Scientist: The target is a putative acyl carrier protein from Terriglobia, possibly just one domain of it. The site is a mostly helical surface with adjoining loops, and the binder is an 81-residue miniprotein.

The target sequence is MNTVNQEHILTDVLNLLKDLSRDWEYSGEITPDTLIFADLGFESIDAVILASFVQKHYGRPFPFPQLLAEIGQRDTKDLRISELVGFIHQHLNGAAAAGAHS

The starting binder is QKKRINERWKKLIEENPEIKESIVEFMDNLYEEIEKAKKEAGGSDKDPAIKFLEEILDTLGEVFPEEFEEFMKKRAKKKKQ

Folding the sequences together gives this model.
């Protein structure tokens, strides 16, 4: 499938998070409103590893350092699952659209 | 805190050794983003994004010291070019 909708990407992200947390004792529900750092207890390291596995899963690079820079500008330096999904969606579909037009 | 997450990814990274090269590339890309942010801020180090990214890169170096050394060697080669 050349175009991936956000519900599909959400499922992929949740599956990656389950793999990272298999031996991890997080008992809360993970939803689109869940905060990666404050709720899941991720540190920067965990976010980078998640980003690396996202890139492996989709087989292409994403500008995660730019996303991290945007997060760094925030008063509350965090990211919702839905924001991560939207970032992935934008760069999967935006890259395809950019390649289609001149 | 989720103190066991370090043990979890060590296993995942061993199963997917190409992730180590991705981490080196991530360090390199973070460095470039930091340098780009510094240029755009006109040399100001007060940009909160710069501090955030620098802390991430420093933490990566503490957890992945061998990859950090490889990143630094690659950077030294690029700087001489």
């Amino acid at each position: 499938m050349n175009t991936v909708n956000q519900e599909h990407i959400l499922t992929d992200v949740l599956n990656l998070l389950k793999d990272l947390s298999r031996d991890w004792e997080y008992s809360g529900e993970i939803t689109p409103d869940t905060l990666i750092f404050a709720d899941l207890g991720f540190e920067s390291i965990d976010a980078v590893i998640l980003a690396s596995f996202v890139q492996k899963h989709y087989g292409r690079p994403f500008p995660f350092p730019q996303l991290l820079a945007e997060i760094g500008q925030r008063d509350t330096k965090d990211l919702r699952i839905s924001e991560l999904v939207g970032f992935i969606h934008q760069h999967l579909n935006g890259a395809a659209a950019a390649g289609a037009h001149s | 805190q989720k103190k066991r997450i370090n043990e979890r990814w060590k296993k995942l990274i061993e199963e997917n050794p190409e992730i180590k090269e991705s981490i080196v590339e991530f360090m390199d890309n973070l460095y470039e983003e930091i340098e780009k942010a510094k240029k755009e801020a006109g040399g100001s180090d007060k940009d909160p994004a710069i501090k955030f990214l620098e802390e991430i890169l420093d933490t990566l170096g503490e957890v992945f010291p061998e990859e950090f050394e490889e990143f630094m060697k690659k950077r030294a080669k690029k700087k001489k070019q």

How does it sit on the site?

Colleague: All structures and binding effects here are model predictions, not laboratory measurements. The binder's first helix lies near target L20, W24 and D46, its second crosses target S52 and P65, and its third runs along target I45, L68 and Q73.

Scientist: Trial 1 is A49H/V63M. Binder A49 rests against target A69 and Q73, and V63 against target I45. Does this give better affinity than the starting design?

Colleague: No, poorer predicted affinity. H49 hydrogen-bonds to the backbone of target A69 and M63 still meets I45, but binder F26 loses target A51. The larger side chains may disturb the fit, though neither is tested alone.

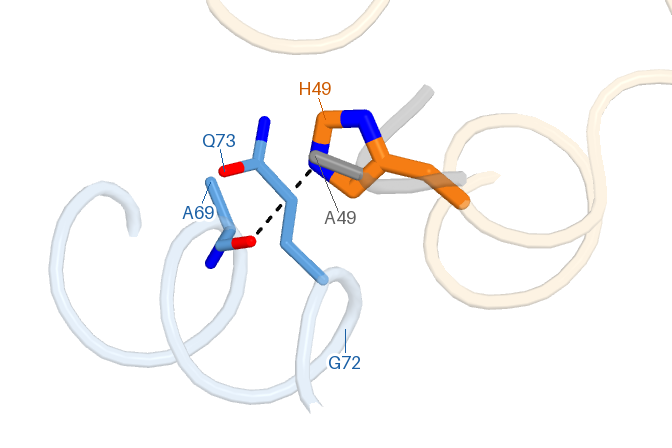
A49H near target A69, G72 and Q73, with the old side chain gray, the new one orange and target residues blue. Throughout, dashed lines are the polar contacts of just the one model drawn; the text goes by what most predictions agree on, which may be fewer bonds.

Scientist: In K2R/T59K, binder K2 has no lasting contact and T59 touches target I45. Is this likely to make the binder stickier?

Colleague: Yes, likely stickier, and it becomes the current lead. R2 forms salt bridges with target E43 and D46, while K59 stays against I45. Arginine's broad charged tip plausibly suits the paired acids, although K59 may also contribute.

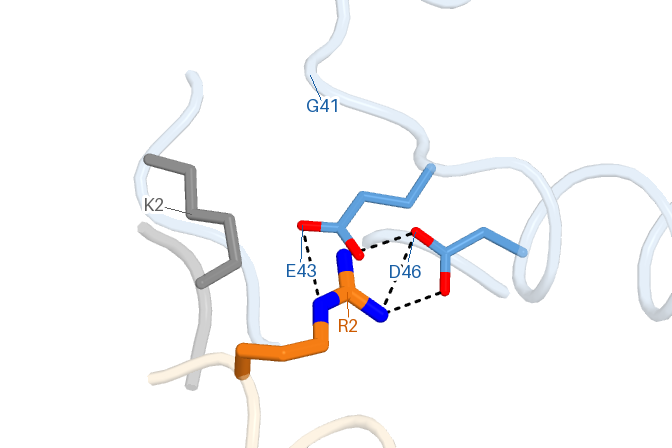
K2R beside target G41, E43 and D46, with the old binder laid onto the new pose.

Scientist: Binder I19 lies against target S52, F53 and K56, and N29 grazes target P65. What happens to binding with I19M/N29G?

Colleague: Nothing really; predicted binding is roughly unchanged, so the current lead stays. M19 keeps only target F53, and G29 still grazes P65. The lost contacts may be minor ones.

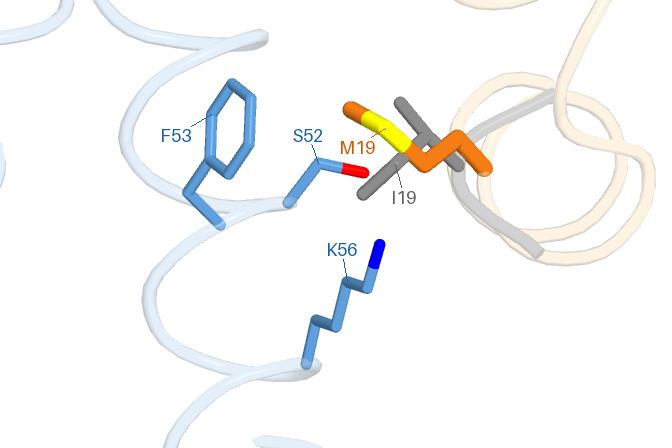
I19M beside target S52, F53 and K56.

Scientist: Next is Q1M/W9V. Binder Q1 has no regular partner, while W9 touches target L20 and I49 and hydrogen-bonds to D46. Does affinity improve?

Colleague: No, predicted affinity is poorer. M1 only brushes target W24, and V9 retains just I49. Binder R2 also loses its bridge to target D46. Valine has neither tryptophan's reach nor its hydrogen-bond donor, which probably matters here.

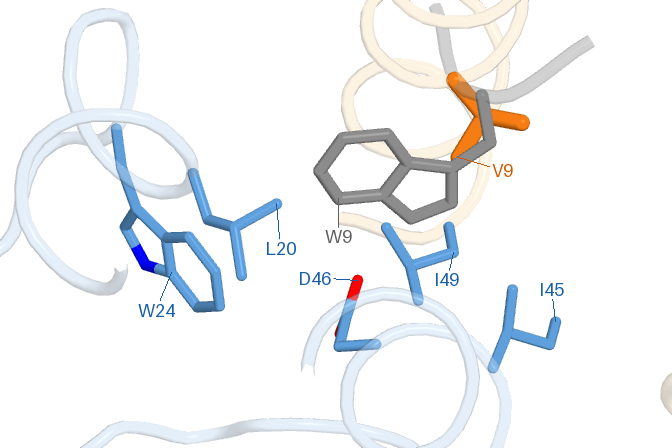
W9V among target L20, W24, I45, D46 and I49.

Scientist: W9Y/F52Y changes the same tryptophan, plus binder F52, which lies against target L68, I71, G72 and K77. Is it likely to be stickier?

Colleague: No, likely unchanged, and neither substitution is kept. Y9 touches target I45 and I49 and preserves the hydrogen bond to D46, while Y52 keeps the same neighbors. An aromatic ring with a donor seems sufficient at position 9.

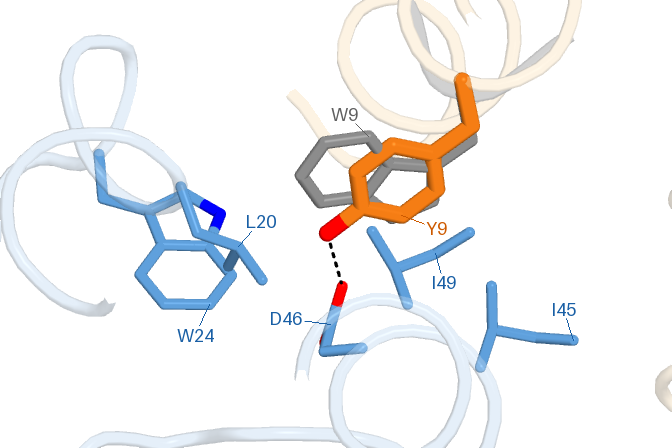
W9Y among target L20, W24, I45, D46 and I49.

Scientist: Binder I5 touches target W24. Binder R8 hydrogen-bonds to the backbone of target D19 and L20 and pairs with D23. What happens with I5L/R8I?

Colleague: Binding is predicted to weaken. L5 meets target D46 instead, and I8 lies against L20, D23 and W24 with no polar bonds. Backbone carbonyls and an acid call for donors, so losing the arginine is a likely cause.

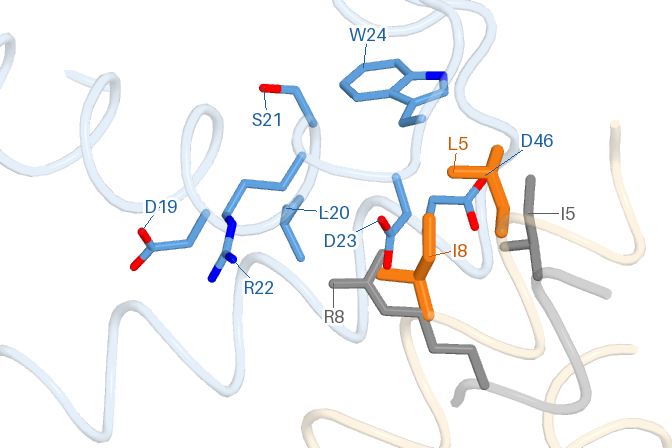
R8I and I5L near target D19, L20, D23, W24 and D46.

Scientist: Now F26Q/E33R/L53S/V63M. Binder F26 nestles among target V48, A51, F64, P65 and L68. Binder E33 touches target P65, Q66 and A69, L53 touches L68 and A69, and V63 touches I45. Is affinity better?

Colleague: No, predicted affinity is far poorer. Q26 hydrogen-bonds to target S52 and the V48 backbone, and S53 hardly reaches A69. R33 keeps target P65 and Q66, and M63 adds I49. Stripping nonpolar cover from this greasy patch probably costs more than hydrogen bonds repay, though four substitutions share the result.

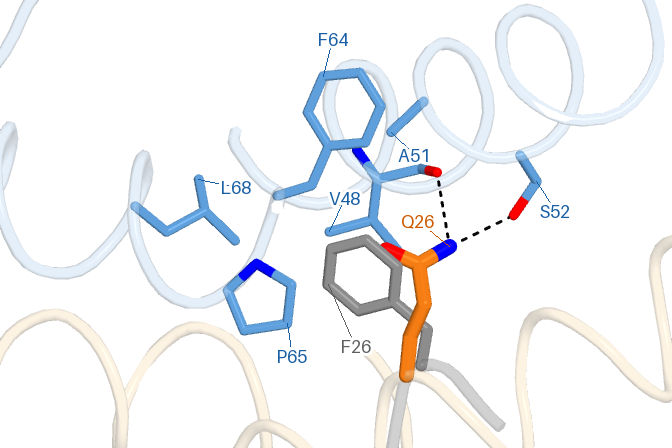
F26Q among target V48, A51, S52, F64, P65 and L68.

Scientist: In N6Y/F64W, binder N6 just brushes target I45 and binder F64 rests on it. Is this likely to be stickier?

Colleague: No, likely unchanged, so the current lead holds. Y6 settles against target I45, and W64 covers I45, V48 and I49. However, binder K59 loses target I45, and binder I19 loses target S52 and K56, so gains and losses may cancel.

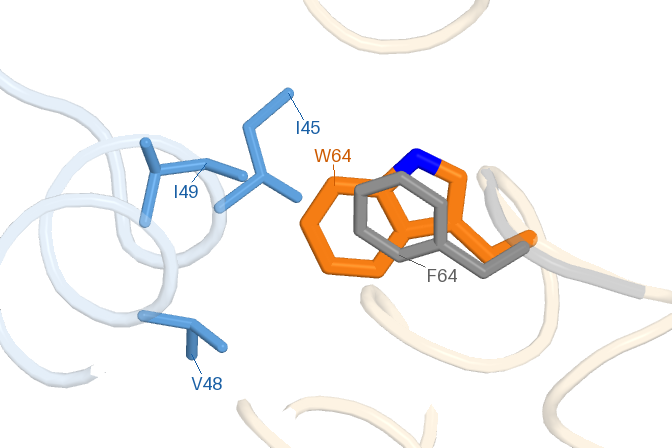
F64W beside target I45, V48 and I49.

Scientist: What happens with I5R/N16D/P48S/F52Y? Binder I5 touches target W24, N16 grazes K56, P48 touches Q73, and F52 sits against L68, I71, G72 and K77.

Colleague: Predicted binding improves, and this becomes the current lead. R5 keeps target W24 and adds bonds to D46 and the G41 backbone. D16 forms a salt bridge with target K56, S48 hydrogen-bonds to target K77 and the G72 backbone, and Y52 keeps its neighbors. The added polar pairings may explain the gain, but no single substitution can claim it.

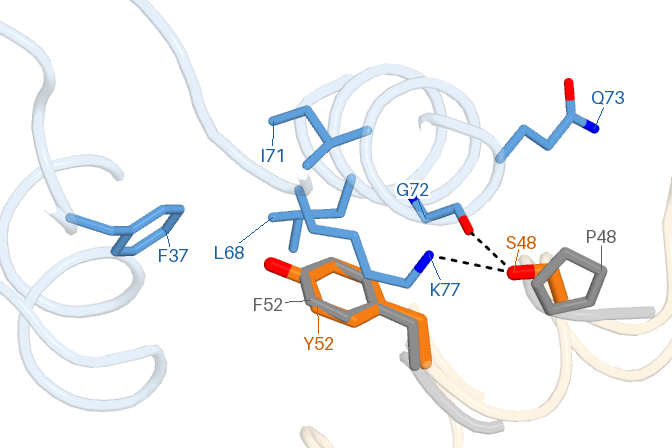
F52Y and P48S near target L68, I71, G72, Q73 and K77.

Scientist: Next is R2Q/R4E/W9Y/K46I. Binder R2 bridges target E43 and D46, R4 has no stable contact, W9 meets L20, I49 and D46, and K46 skims Q73. Is affinity better?

Colleague: No, predicted affinity is about equal, and nothing carries forward. Q2 and Y9 both hydrogen-bond to target D46, E4 stays free, and I46 still skims Q73. In this combination, a neutral donor apparently suffices at position 2.

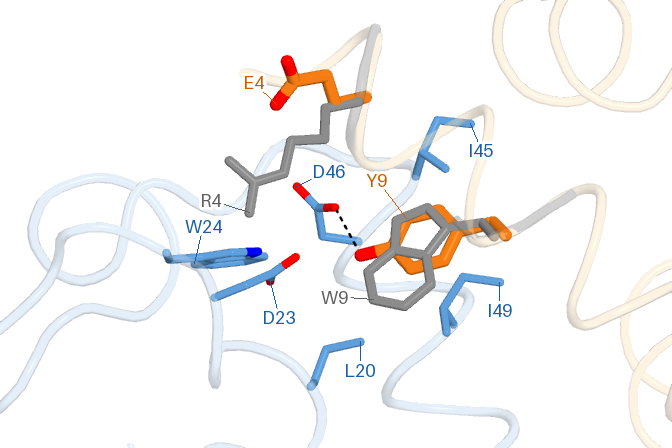
W9Y and R4E near target L20, D23, W24, I45, D46 and I49.

Scientist: Consider R5F/F26Y/S48W/F64M. Binder R5 engages target W24, G41 and D46, and F26 sits on the patch around target V48 and L68. Binder S48 bonds to target G72 and K77, and binder F64 grazes target I45 and I49. Is it likely to be stickier?

Colleague: No, likely far less sticky. F5 touches target W24 and D46 without polar bonds, W48 scarcely reaches G72, and M64 has no lasting contact. Y26 keeps the patch but may bury a hydroxyl there. That or the lost bonds could be responsible.

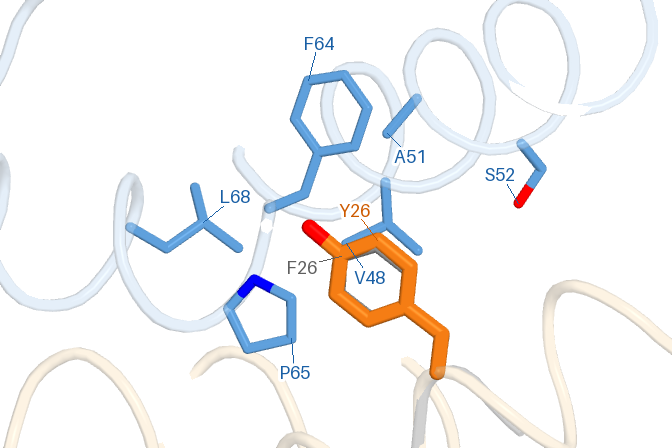
F26Y among target V48, A51, S52, F64, P65 and L68.

Scientist: What happens with R4E/R5I? Binder R4 has no steady partner, and R5 touches target W24 while bonding to G41 and D46.

Colleague: Predicted binding is roughly unchanged, so the current lead remains. E4 finds no partner, and I5 keeps only target W24. The polar bonds of R5 therefore look dispensable, at least alongside E4.

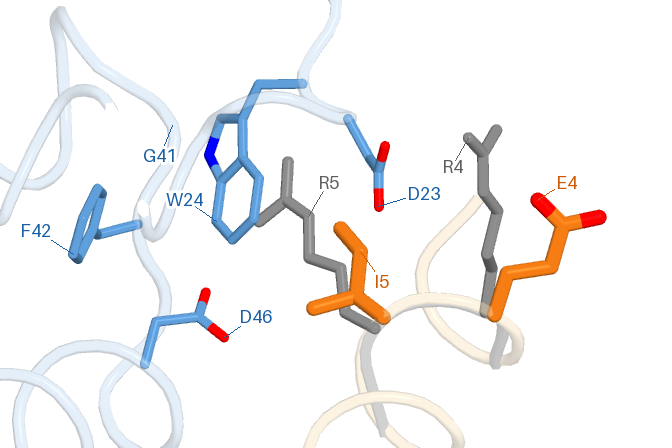
R5I and R4E near target D23, W24, G41 and D46.

Scientist: R4E/R5K replaces the same free R4, and the same R5 with its links to target W24, G41 and D46. Does it give better affinity?

Colleague: No, again about equal in the prediction, and it isn't kept. K5 touches only target W24, and binder R8 loses its bridge to target D23. Lysine and isoleucine fare alike, suggesting that charge matters little at position 5.

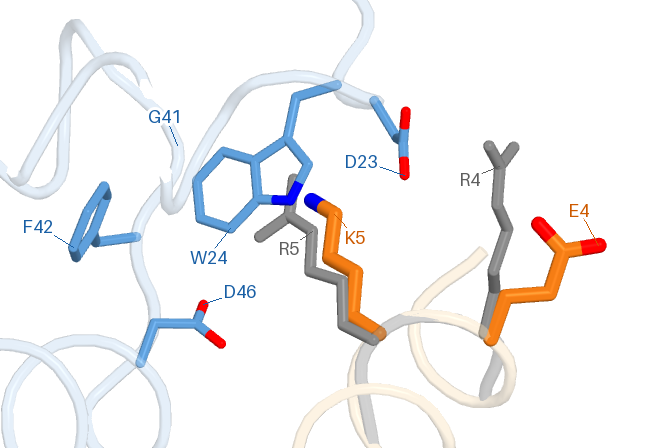
R5K and R4E near target D23, W24, G41 and D46.

Scientist: In R8N/L12K, binder R8 holds target D23 and the D19 and L20 backbone, and L12 rests on target F53. Is this likely to be stickier?

Colleague: No, likely less sticky. N8 only skims target L20, R22 and D23, while K12 leaves F53 and bonds to the D19 backbone. Asparagine is probably too short to replace arginine, and uncovering target F53 may add to the cost.

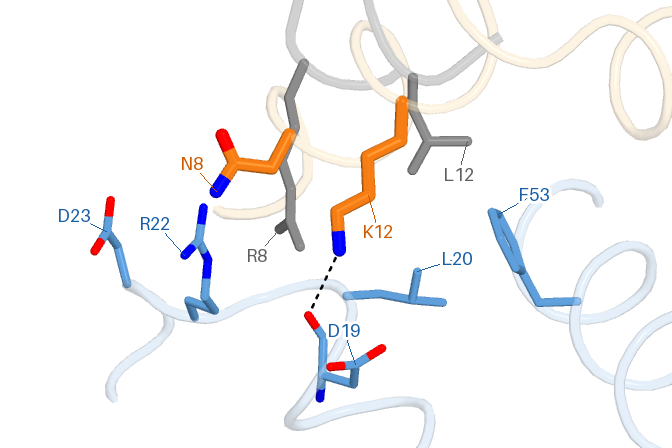
R8N and L12K near target D19, L20, R22, D23 and F53.

Scientist: Binder S22 hydrogen-bonds to target S52 and Q55, and K46 skims target Q73. What happens with S22L/K46I?

Colleague: Binding is predicted to improve, making this the current lead. L22 lies against target S52, Q55 and K56, I46 still skims Q73, and binder D45 now touches Q73 too. Leucine may gain by covering the carbon portions of those polar side chains. K46I appeared earlier in a combination that changed little, which hints at L22 without isolating it.

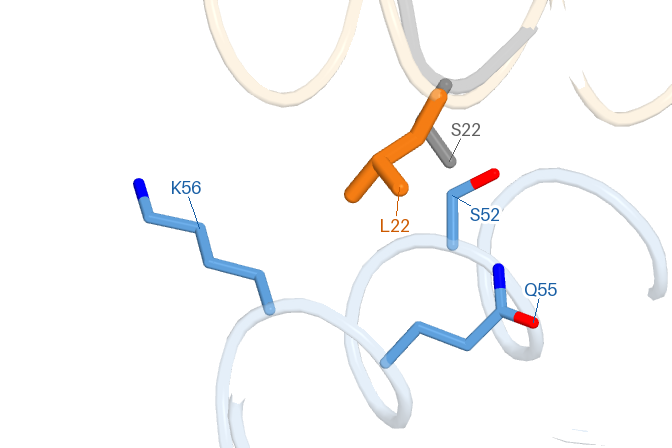
S22L beside target S52, Q55 and K56.

Scientist: For E33K/L53W, binder E33 touches target P65 and Q66, and L53 touches L68 and A69. Is affinity better?

Colleague: No, predicted affinity is poorer. K33 keeps only target P65 and W53 only A69, while binder S48 loses its bond to target G72. Tryptophan may be too bulky to fit against target L68 as leucine does, although K33 could contribute.

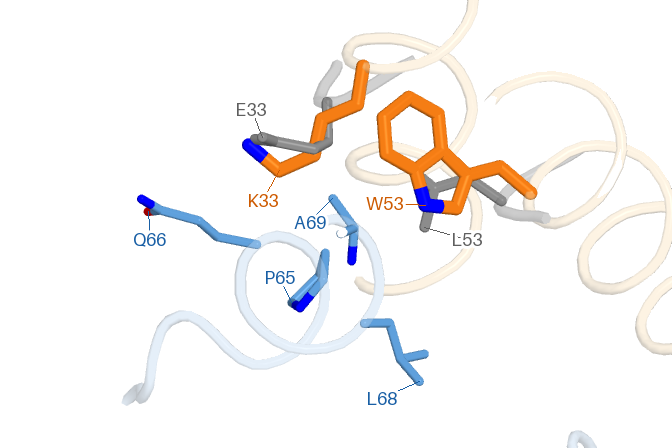
L53W and E33K near target P65, Q66, L68 and A69.

Scientist: Then R2Y/W9V/L12T/I23Y. Binder R2 bridges target E43 and D46, W9 meets L20, I49 and D46, L12 touches F53, and I23 grazes V48, I49 and S52. Is it likely to be stickier?

Colleague: No, likely far less sticky. Y2 just brushes target E43, V9 touches I45 and I49, T12 keeps F53, and Y23 meets V48 and I49. Positions 2 and 9 both stop bonding to target D46, a plausible cause that echoes the earlier W9V trial.

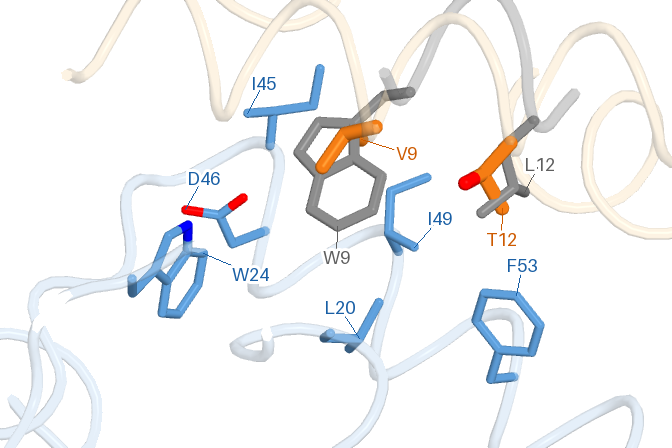
W9V and L12T near target L20, I45, D46, I49 and F53.

Scientist: Which design comes out best overall?

Colleague: The one carrying K2R/I5R/N16D/S22L/K46I/P48S/F52Y/T59K. It is predicted to bind far better than the start, with a confidently modelled interface.

Its sequence is QRKRRNERWKKLIEEDPEIKELIVEFMDNLYEEIEKAKKEAGGSDIDSAIKYLEEILDKLGEVFPEEFEEFMKKRAKKKKQ

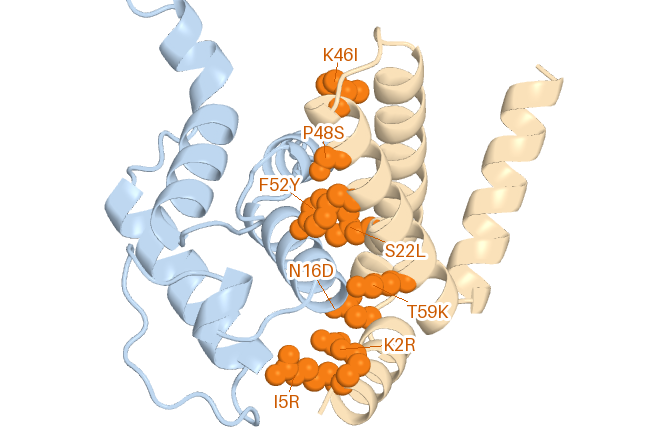
The final complex, with the target pale blue, the binder pale orange and side chains that differ from the start as orange spheres.

Scientist: So what does this target want from a binder?

Colleague: The predictions favor a nonpolar center, with binder F26 and L53 covering the patch around target V48, P65 and L68, and L12 on target F53. Binder position 9 suits an aromatic donor, tryptophan or tyrosine, that reaches target I49 and D46. Arginine is favored at position 8, facing target D23 and nearby backbone, and arginine or glutamine at position 2, facing target D46. Binder L22, D16 and S48 belong to improved combinations, while position 5 accepts arginine, lysine or isoleucine.

The predictions disfavor combinations that shrink position 9, remove arginine 8, put polar groups at 26 or 53, or add bulk at 48, 49 or 53. Since substitutions always came in groups, each preference is an inference.